# Side-chain replacements in a minibinder for an AtuA-like protein

The target is a bacterial AtuA-like ferredoxin-fold domain-containing protein.

Target sequence: MRIKLYDIAHSRAGDKGNTLTLSLIPYSAEDYPLLCARVTAEAVSHHLQDIVAGEITRYELPNLPALQFVCQQALTGGVTTSLTMDTHGKSLSYALLEMWVETEVNGQGAMDNG

Starting binder sequence: SPPPPARIPIELNQRGEDELDVEFIFELFDKLMDLKLKGKIPLNNELVRKIVREIKKAIEEAKDEYEDGDDVVVIIVIDVDEDGEPTVSVEIQ

Predicted structure:
């Protein structure tokens, strides 16, 4: 079963120089392990590849809980697109929250061996 | 003489929930990234976890001292020793 990330979490984005940041906070702490398993730095980089070109580092804050993503080299047209939408970062956080998340951690969800 | 510890004041406004909210996390990372880019702290997952743990501990210990709507300042002090090892303390004002 797939859900949209906005069904289980909220997000905020910002920028400082060439650095873009994205917070991802689950509405319920019980969903934090699912976020950790599914919303990897690689998954976020792939999902946002038309907007963000740089490498993404994921920082984990398990005591909140929350995830923080930082991209230190967002120098492509993706940054320009972000600047033309909302300088407070709402456009990038909305883009992140459109990500589909499988609720089953095995990665093959609905597919049977067969 | 040794360099002074990094001191990060962040305002915390208590509205609704008493936990750290998205706005606080955003401001925290804005300050942490500035210090990292200046070479003042070694920002990694270990340091981030330590910072958040100390913040939550300090807020919990001070919770009886403030009420909804109060503005408080969270003071995060990061001291990096001679070996490059960071230590973190947090106070509420």
């Amino acid at each position: 079963m797939r859900i949209k990330l906005y069904d289980i979490a909220h997000s905020r984005a910002g920028d400082k120089g060439n650095t873009l940041t994205l917070s991802l906070i689950p509405y319920s702490a019980e969903d934090y392990p699912l976020l950790c398993a599914r919303v990897t730095a690689e998954a976020v980089s792939h999902h946002l590849q038309d907007i963000v070109a740089g490498e993404i580092t994921r920082y984990e804050l398990p005591n909140l809980p929350a995830l923080q993503f930082v991209c230190q080299q967002a120098l492509t047209g993706g940054v320009t697109t972000s600047l033309t939408m909302d300088t407070h970062g709402k456009s990038l956080s909305y883009a992140l929250l459109e990500m589909w998340v499988e609720t089953e951690v095995n990665g093959q969800g609905a597919m049977d061996n067969g | 003489s040794p360099p002074p510890p990094a001191r990060i004041p962040i305002e915390l406004n208590q509205r609704g929930e008493d936990e750290l909210d998205v706005e606080f996390i955003f401001e925290l990372f804005d300050k942490l990234m500035d210090l990292k880019l200046k070479g003042k702290i070694p920002l990694n997952n270990e340091l981030v976890r330590k910072i958040v743990r100390e913040i939550k501990k300090a807020i919990e210990e001070a919770k009886d001292e403030y009420e909804d709507g109060d503005d408080v300042v969270v003071i995060i002090v990061i001291d990096v020793d001679e070996d490059g090892e960071p230590t973190v303390s947090v106070e509420i004002q």

Nothing here has been assayed: all structures and effects on binding are computed predictions.

## F26Y

Binding after F26Y is predicted to be better than that of the starting design. In the binder's first helix, F26 lies against target R12 and G14, while tyrosine keeps only G14. The added hydroxyl finds no evident partner, so the contacts leave the gain unexplained. This becomes the working design.

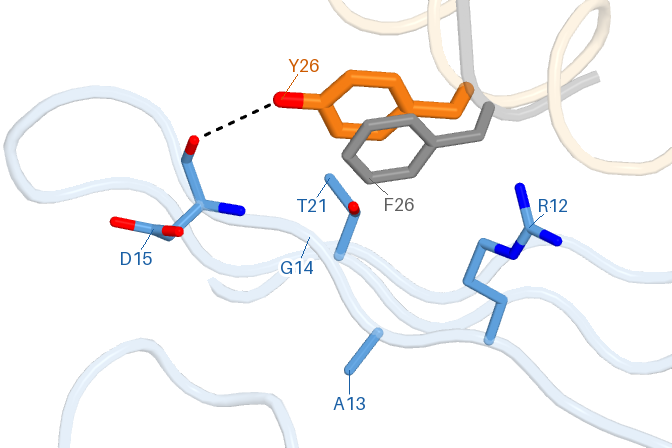
F26Y near target R12, G14 and T21, with the old side chain gray, the new one orange and target residues blue. Each close-up shows one of several predicted models, with close polar atoms joined by dashes; only those that persist from model to model count as bonds in the text.

## V22F + D34V + K56H

With V22F + D34V + K56H, binding is expected to fall sharply, and the working design stays. Previously V22 meets target R12 and I25, D34 grazes target K16, and K56, in the second helix, hydrogen-bonds to the backbone of target N63. The variant cannot be placed reliably, so crowding at position 22 and loss of that bond are only possible causes.

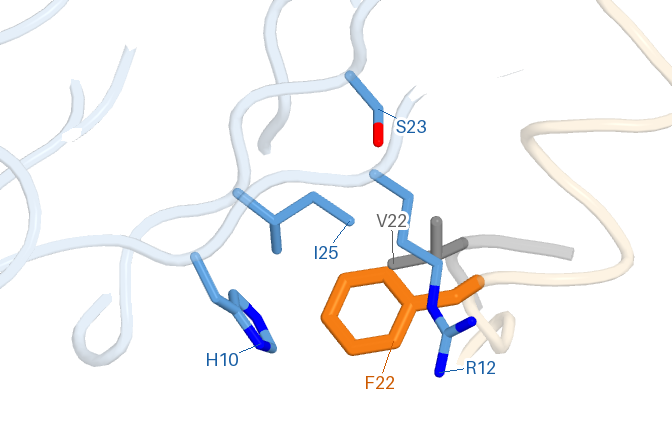
V22F beside target H10, R12, S23 and I25.

## Y26E

If Y26E were made, binding would probably be weakened. Glutamate gives up the ring's contact with target G14 and forms a salt bridge with target R12. An aromatic surface appears to be worth more here than an exposed charge pair, and Y26 stays.

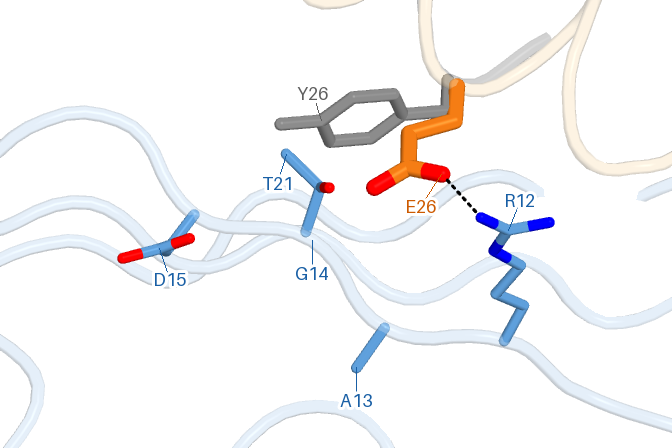
Y26E near target R12, G14 and D15.

## L20I + F29L + D30Y

For L20I + F29L + D30Y, the predicted consequence is a large gain, and all three are carried forward. The binder shifts on the target. Its loop residue 20 leaves target L64, residue 29 moves from target Y59, L61 and Q68 to L64, and residue 30 trades a salt bridge with target K16 for a glancing contact with D15.

Binder V22 loses target R12 and I25, while binder Y26 leaves G14 to nestle against target H10, hydrogen-bonding to it. The benefit may come from this new seating, but no single replacement can be credited.

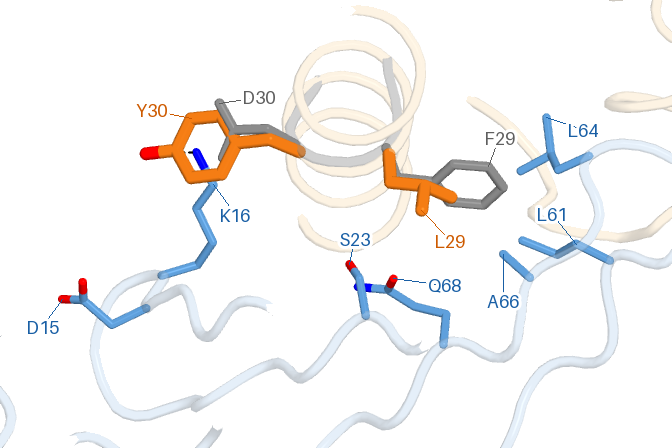
F29L and D30Y near target D15, K16, L61 and L64, with the old binder laid onto the new pose.

## L29Y + R49M

Binding after L29Y + R49M is predicted to be far worse than that of the working design, which is kept. L29 rests against target L64, and R49, in the second helix, against target N63. The variant has no dependable pose. A bulky polar ring may fit poorly beside L64, though the methionine could also be responsible.

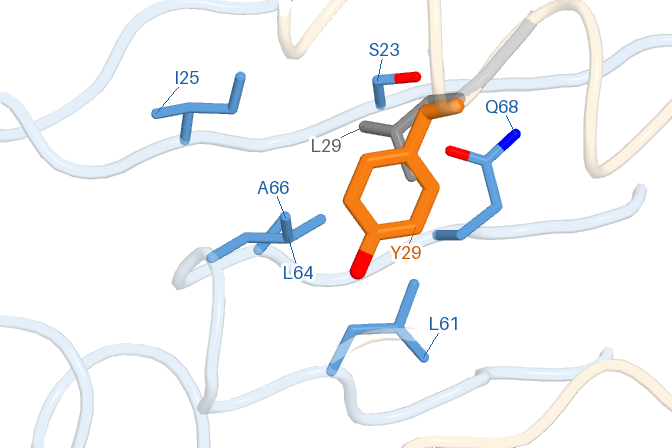
L29Y near target I25, L61 and L64, with the variant laid onto the earlier pose.

## L29V

With L29V alone, binding is expected to drop steeply, and again no convincing complex emerges. Valine is hydrophobic but shorter than leucine and less favorable in a helix. This seating seems to need leucine's particular reach toward target L64, so L29 stays.

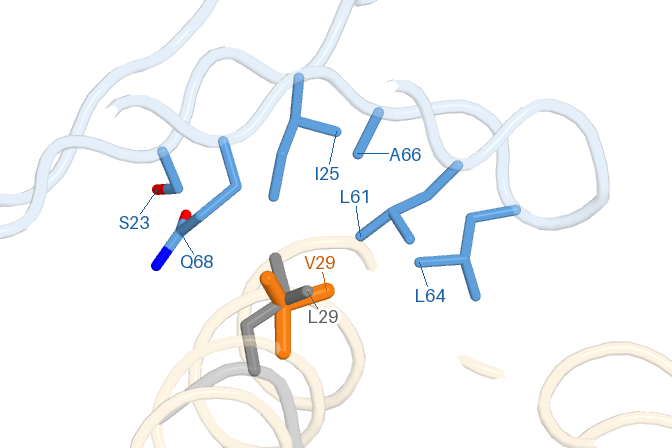
L29V near target L61, L64 and A66.

## E11N + Y26F + R49K

If E11N + Y26F + R49K were made, binding would probably be badly compromised, so they are set aside. Binder Y26 lies among target H10, S11, R12, S23 and I25, hydrogen-bonding to H10 and S11, whereas the phenylalanine sits at A13 and G14. Binder residue 49 moves from target N63 to P62, and binder M33 from target T21 to Y59. Residue 11, in the binder's first strand, has no lasting contact in either form. The interface seems to have slipped, with no one replacement clearly responsible.

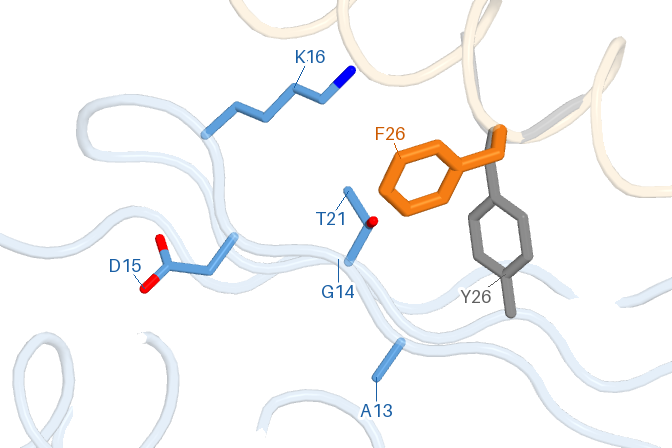
Y26F near target A13, G14 and K16, with the old binder laid onto the new pose.

## Y26F + N45D

The modelled effect of Y26F + N45D is a gain in binding, and both join the working design. This time F26 stays among target H10, S11, R12, S23 and I25, so the tyrosine's hydrogen bonds appear dispensable. In the second helix, D45 preserves the asparagine's contacts with target L61 and P62 and its hydrogen bonds to N63, while fitting closer against N63. Binder V22 also regains target I25. Which replacement brings the gain is unresolved.

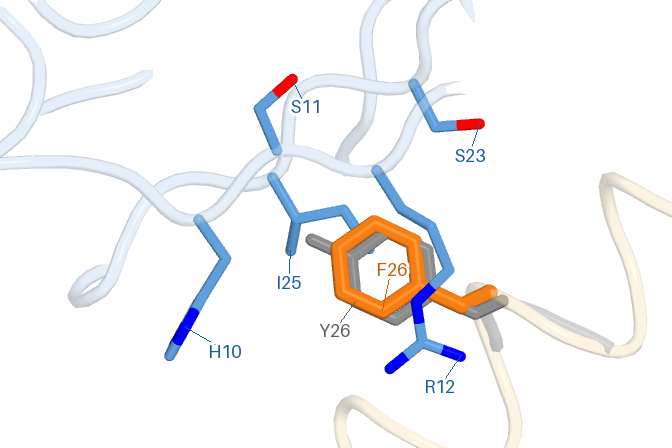
Y26F among target H10, S11, R12, S23 and I25.

## V48Y

Binding after V48Y is predicted to be much poorer than that of the working design. V48, in the second helix, fits against target L61, N63 and L64, and tyrosine loses N63. Farther away, binder M33, L37 and L43 part from target T21, T19 and Y59, respectively. The large ring probably pushes the binder out of register, and valine is retained.

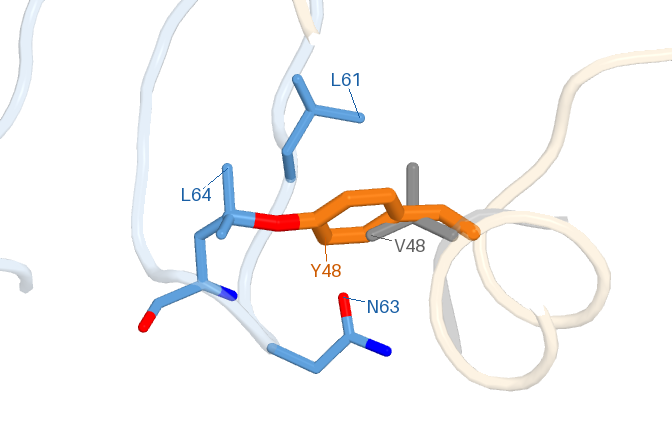
V48Y beside target L61, N63 and L64.

## E23G + M33Y + D45S

With E23G + M33Y + D45S, binding is expected to decrease greatly, leaving the working design unchanged. Glycine removes the salt bridge to target R12 and may loosen the first helix. Y33 keeps target Q68 and V70 but exchanges T21 for Y59. S45 bonds to the backbone of target E60, abandoning the aspartate's hold on L61, P62 and N63. Any of these could contribute.

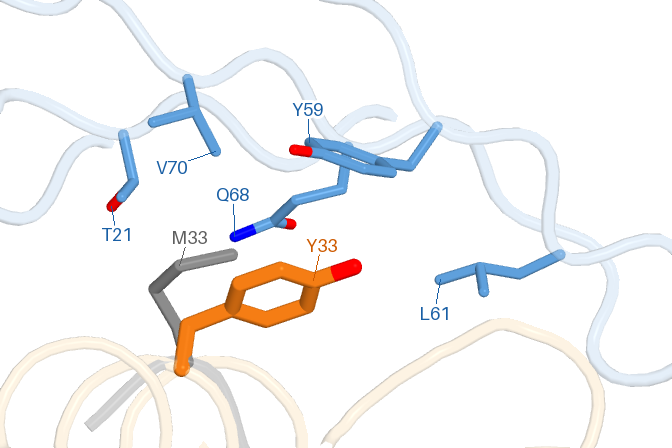
M33Y near target T21, Y59, Q68 and V70.

## F26L + Y30D + K36Q

If F26L + Y30D + K36Q were made, binding would probably suffer, and the set is not adopted. L26 reaches target R12 and I25 but misses the ring's other partners, H10, S11 and S23. Q36 only brushes target Y59, against which the lysine lay. D30 restores a salt bridge with target K16 where tyrosine had no stable partner, apparently too little to offset the lost packing.

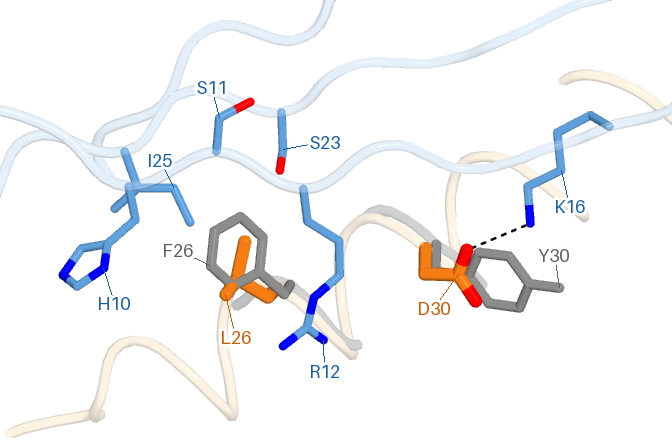
F26L and Y30D near target H10, R12, K16 and I25.

## I25K + Y30D + L43F

For I25K + Y30D + L43F, the computed result is stronger binding, and this becomes the working design. Binder K25 keeps the isoleucine's contacts with target I25 and L64 and adds a hydrogen bond to the L64 backbone, a use of both lysine's hydrocarbon stem and its polar tip. D30 again pairs with target K16. In the loop between the helices, F43 extends the leucine's contact with target Y59 to L61 and Q68. Each is plausibly helpful, but none is isolated.

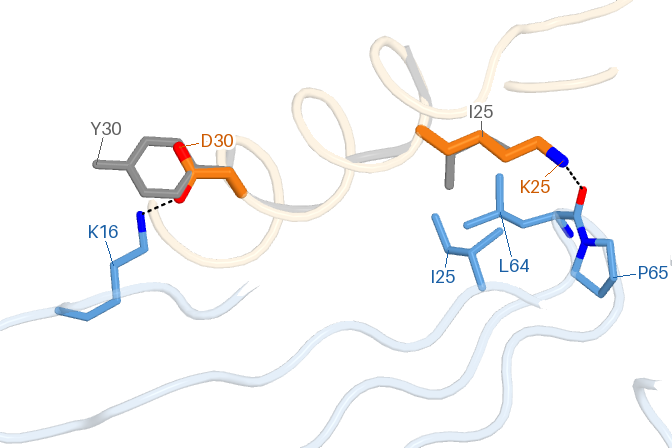
Binder replacements I25K and Y30D near target K16, I25, L64 and P65.

## D34I + D45E + V52T

Binding after D34I + D45E + V52T is predicted to be far below that of the working design, which stands. Isoleucine cannot reproduce the salt bridge from D34 to target K16, and glutamate may be too long for the bonds D45 makes to target N63. V52 lies at the fringe of target N63 and L64. With the variant's placement uncertain, these explanations remain conjecture.

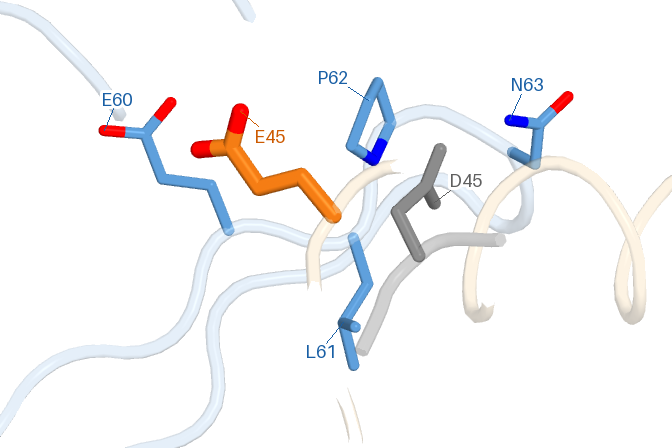
D45E near target L61, P62 and N63, with the variant laid onto the earlier pose.

## P9G + E11N + P42K

With P9G + E11N + P42K, binding is expected to decline severely, and no reliable pose is found. None of these binder residues holds the target in the working design, so contacts offer no explanation. Losing prolines from the first strand and the loop may loosen the fold, and E11N also appears in an earlier unfavorable design. The original residues stay.

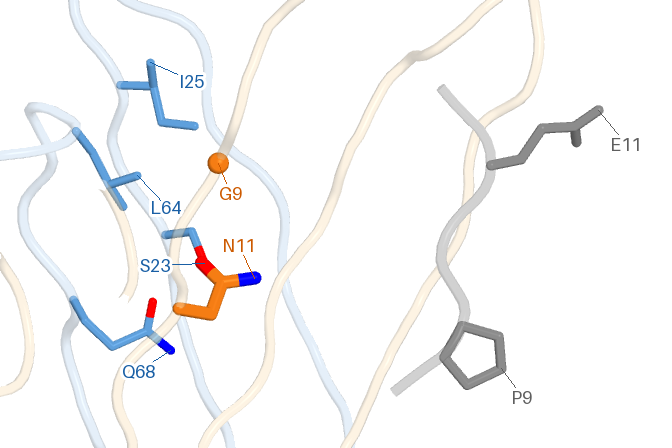
P9G and E11N with target S23, I25, L64 and Q68, the variant laid onto the earlier pose.

## L28A + K36R + L37R

If L28A + K36R + L37R were made, binding would probably be greatly impaired, so the working design is retained. Along the first helix, L28 skims target L64, K36 lies against target Y59, and L37 meets target K16 and T19. The variant's position is ill defined. Arginine at 37 could repel K16, while alanine at 28 could weaken the binder's own packing.

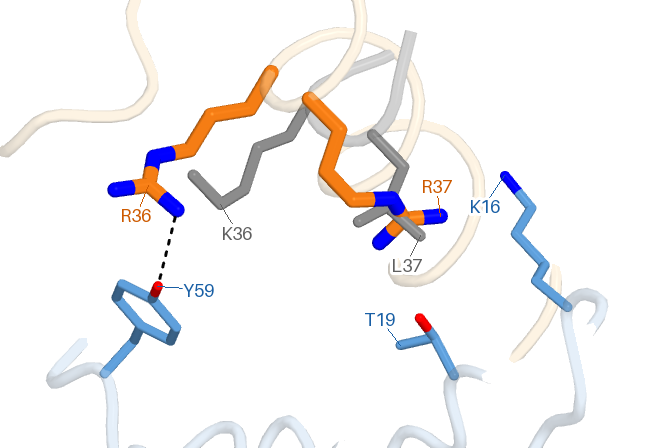
K36R and L37R near target K16, T19 and Y59.

## V22T + E60D + P86E

The predicted consequence of V22T + E60D + P86E is essentially no change in binding. Threonine, similar in shape to valine, keeps the contacts with target H10 and I25. Binder positions 60 and 86 stay clear of the target, and the loss of contact between binder V48 and target L61 has no evident cost. The replacements are not carried forward.

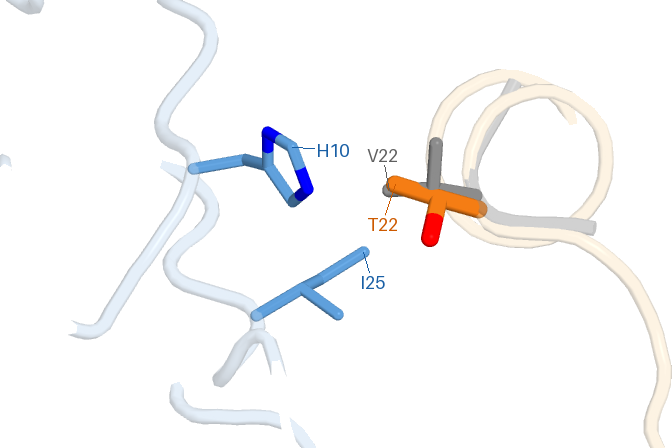
V22T beside target H10 and I25.

## E27R + F43N

Binding after E27R + F43N is predicted to be much worse than that of the working design, which is kept. Binder residue 27 has no persistent target partner with either charge. N43 scarcely reaches target Y59 and loses L61 and Q68, and binder D45 also parts from L61. Removing the ring is the likelier cause, although the charge reversal is not tested separately.

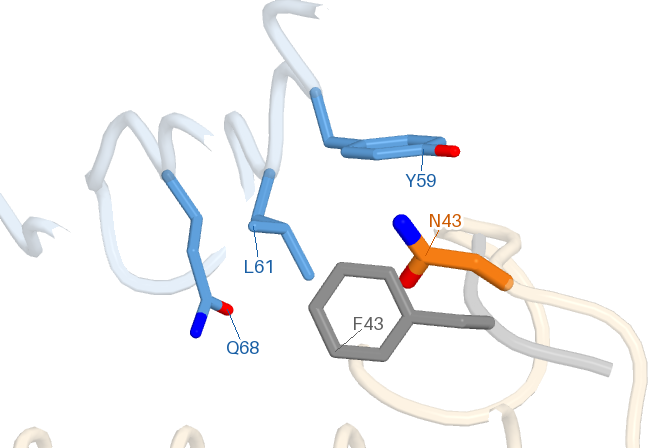
F43N near target Y59, L61 and Q68.

## What the predictions favor

The best design is the one reached with I25K + Y30D + L43F, which has a confidently modelled interface and is predicted to bind far better than the start. It differs from the start by L20I + I25K + F29L + N45D + L43F, with positions 26 and 30 back at their original residues.

Final binder sequence: SPPPPARIPIELNQRGEDEIDVEFKFELLDKLMDLKLKGKIPFNDELVRKIVREIKKAIEEAKDEYEDGDDVVVIIVIDVDEDGEPTVSVEIQ

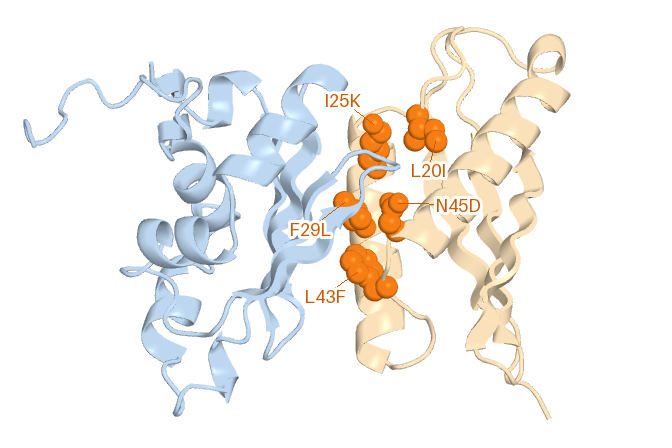
The final complex, with the target pale blue, the binder pale orange and side chains that differ from the start as orange spheres.

On the target's strands, the predictions favor an aromatic ring at binder position 26 over H10, S11, R12, S23 and I25, with a compact valine or threonine nearby at 22. The best design also places binder M33 against target T21, Q68 and V70, and a phenylalanine at 43 against target Y59, L61 and Q68. Binder acids at 23, 30 and 34 pair with target R12 and K16, while binder K36 and L37 cover target Y59 and T19.

Around the target's loop from P62 to P65, size appears decisive. The favored binder has leucine at 29 against L64, valine at 48, aspartate at 45 hydrogen-bonded to N63, and lysine at 25 reaching the L64 backbone.

The clearest things to avoid are valine at 29, tyrosine at 48 and trading the ring at 26 for a charge. Evidence from combined replacements also cautions against a small polar residue at 43, a positive charge beside target K16, and removing binder prolines 9 and 42.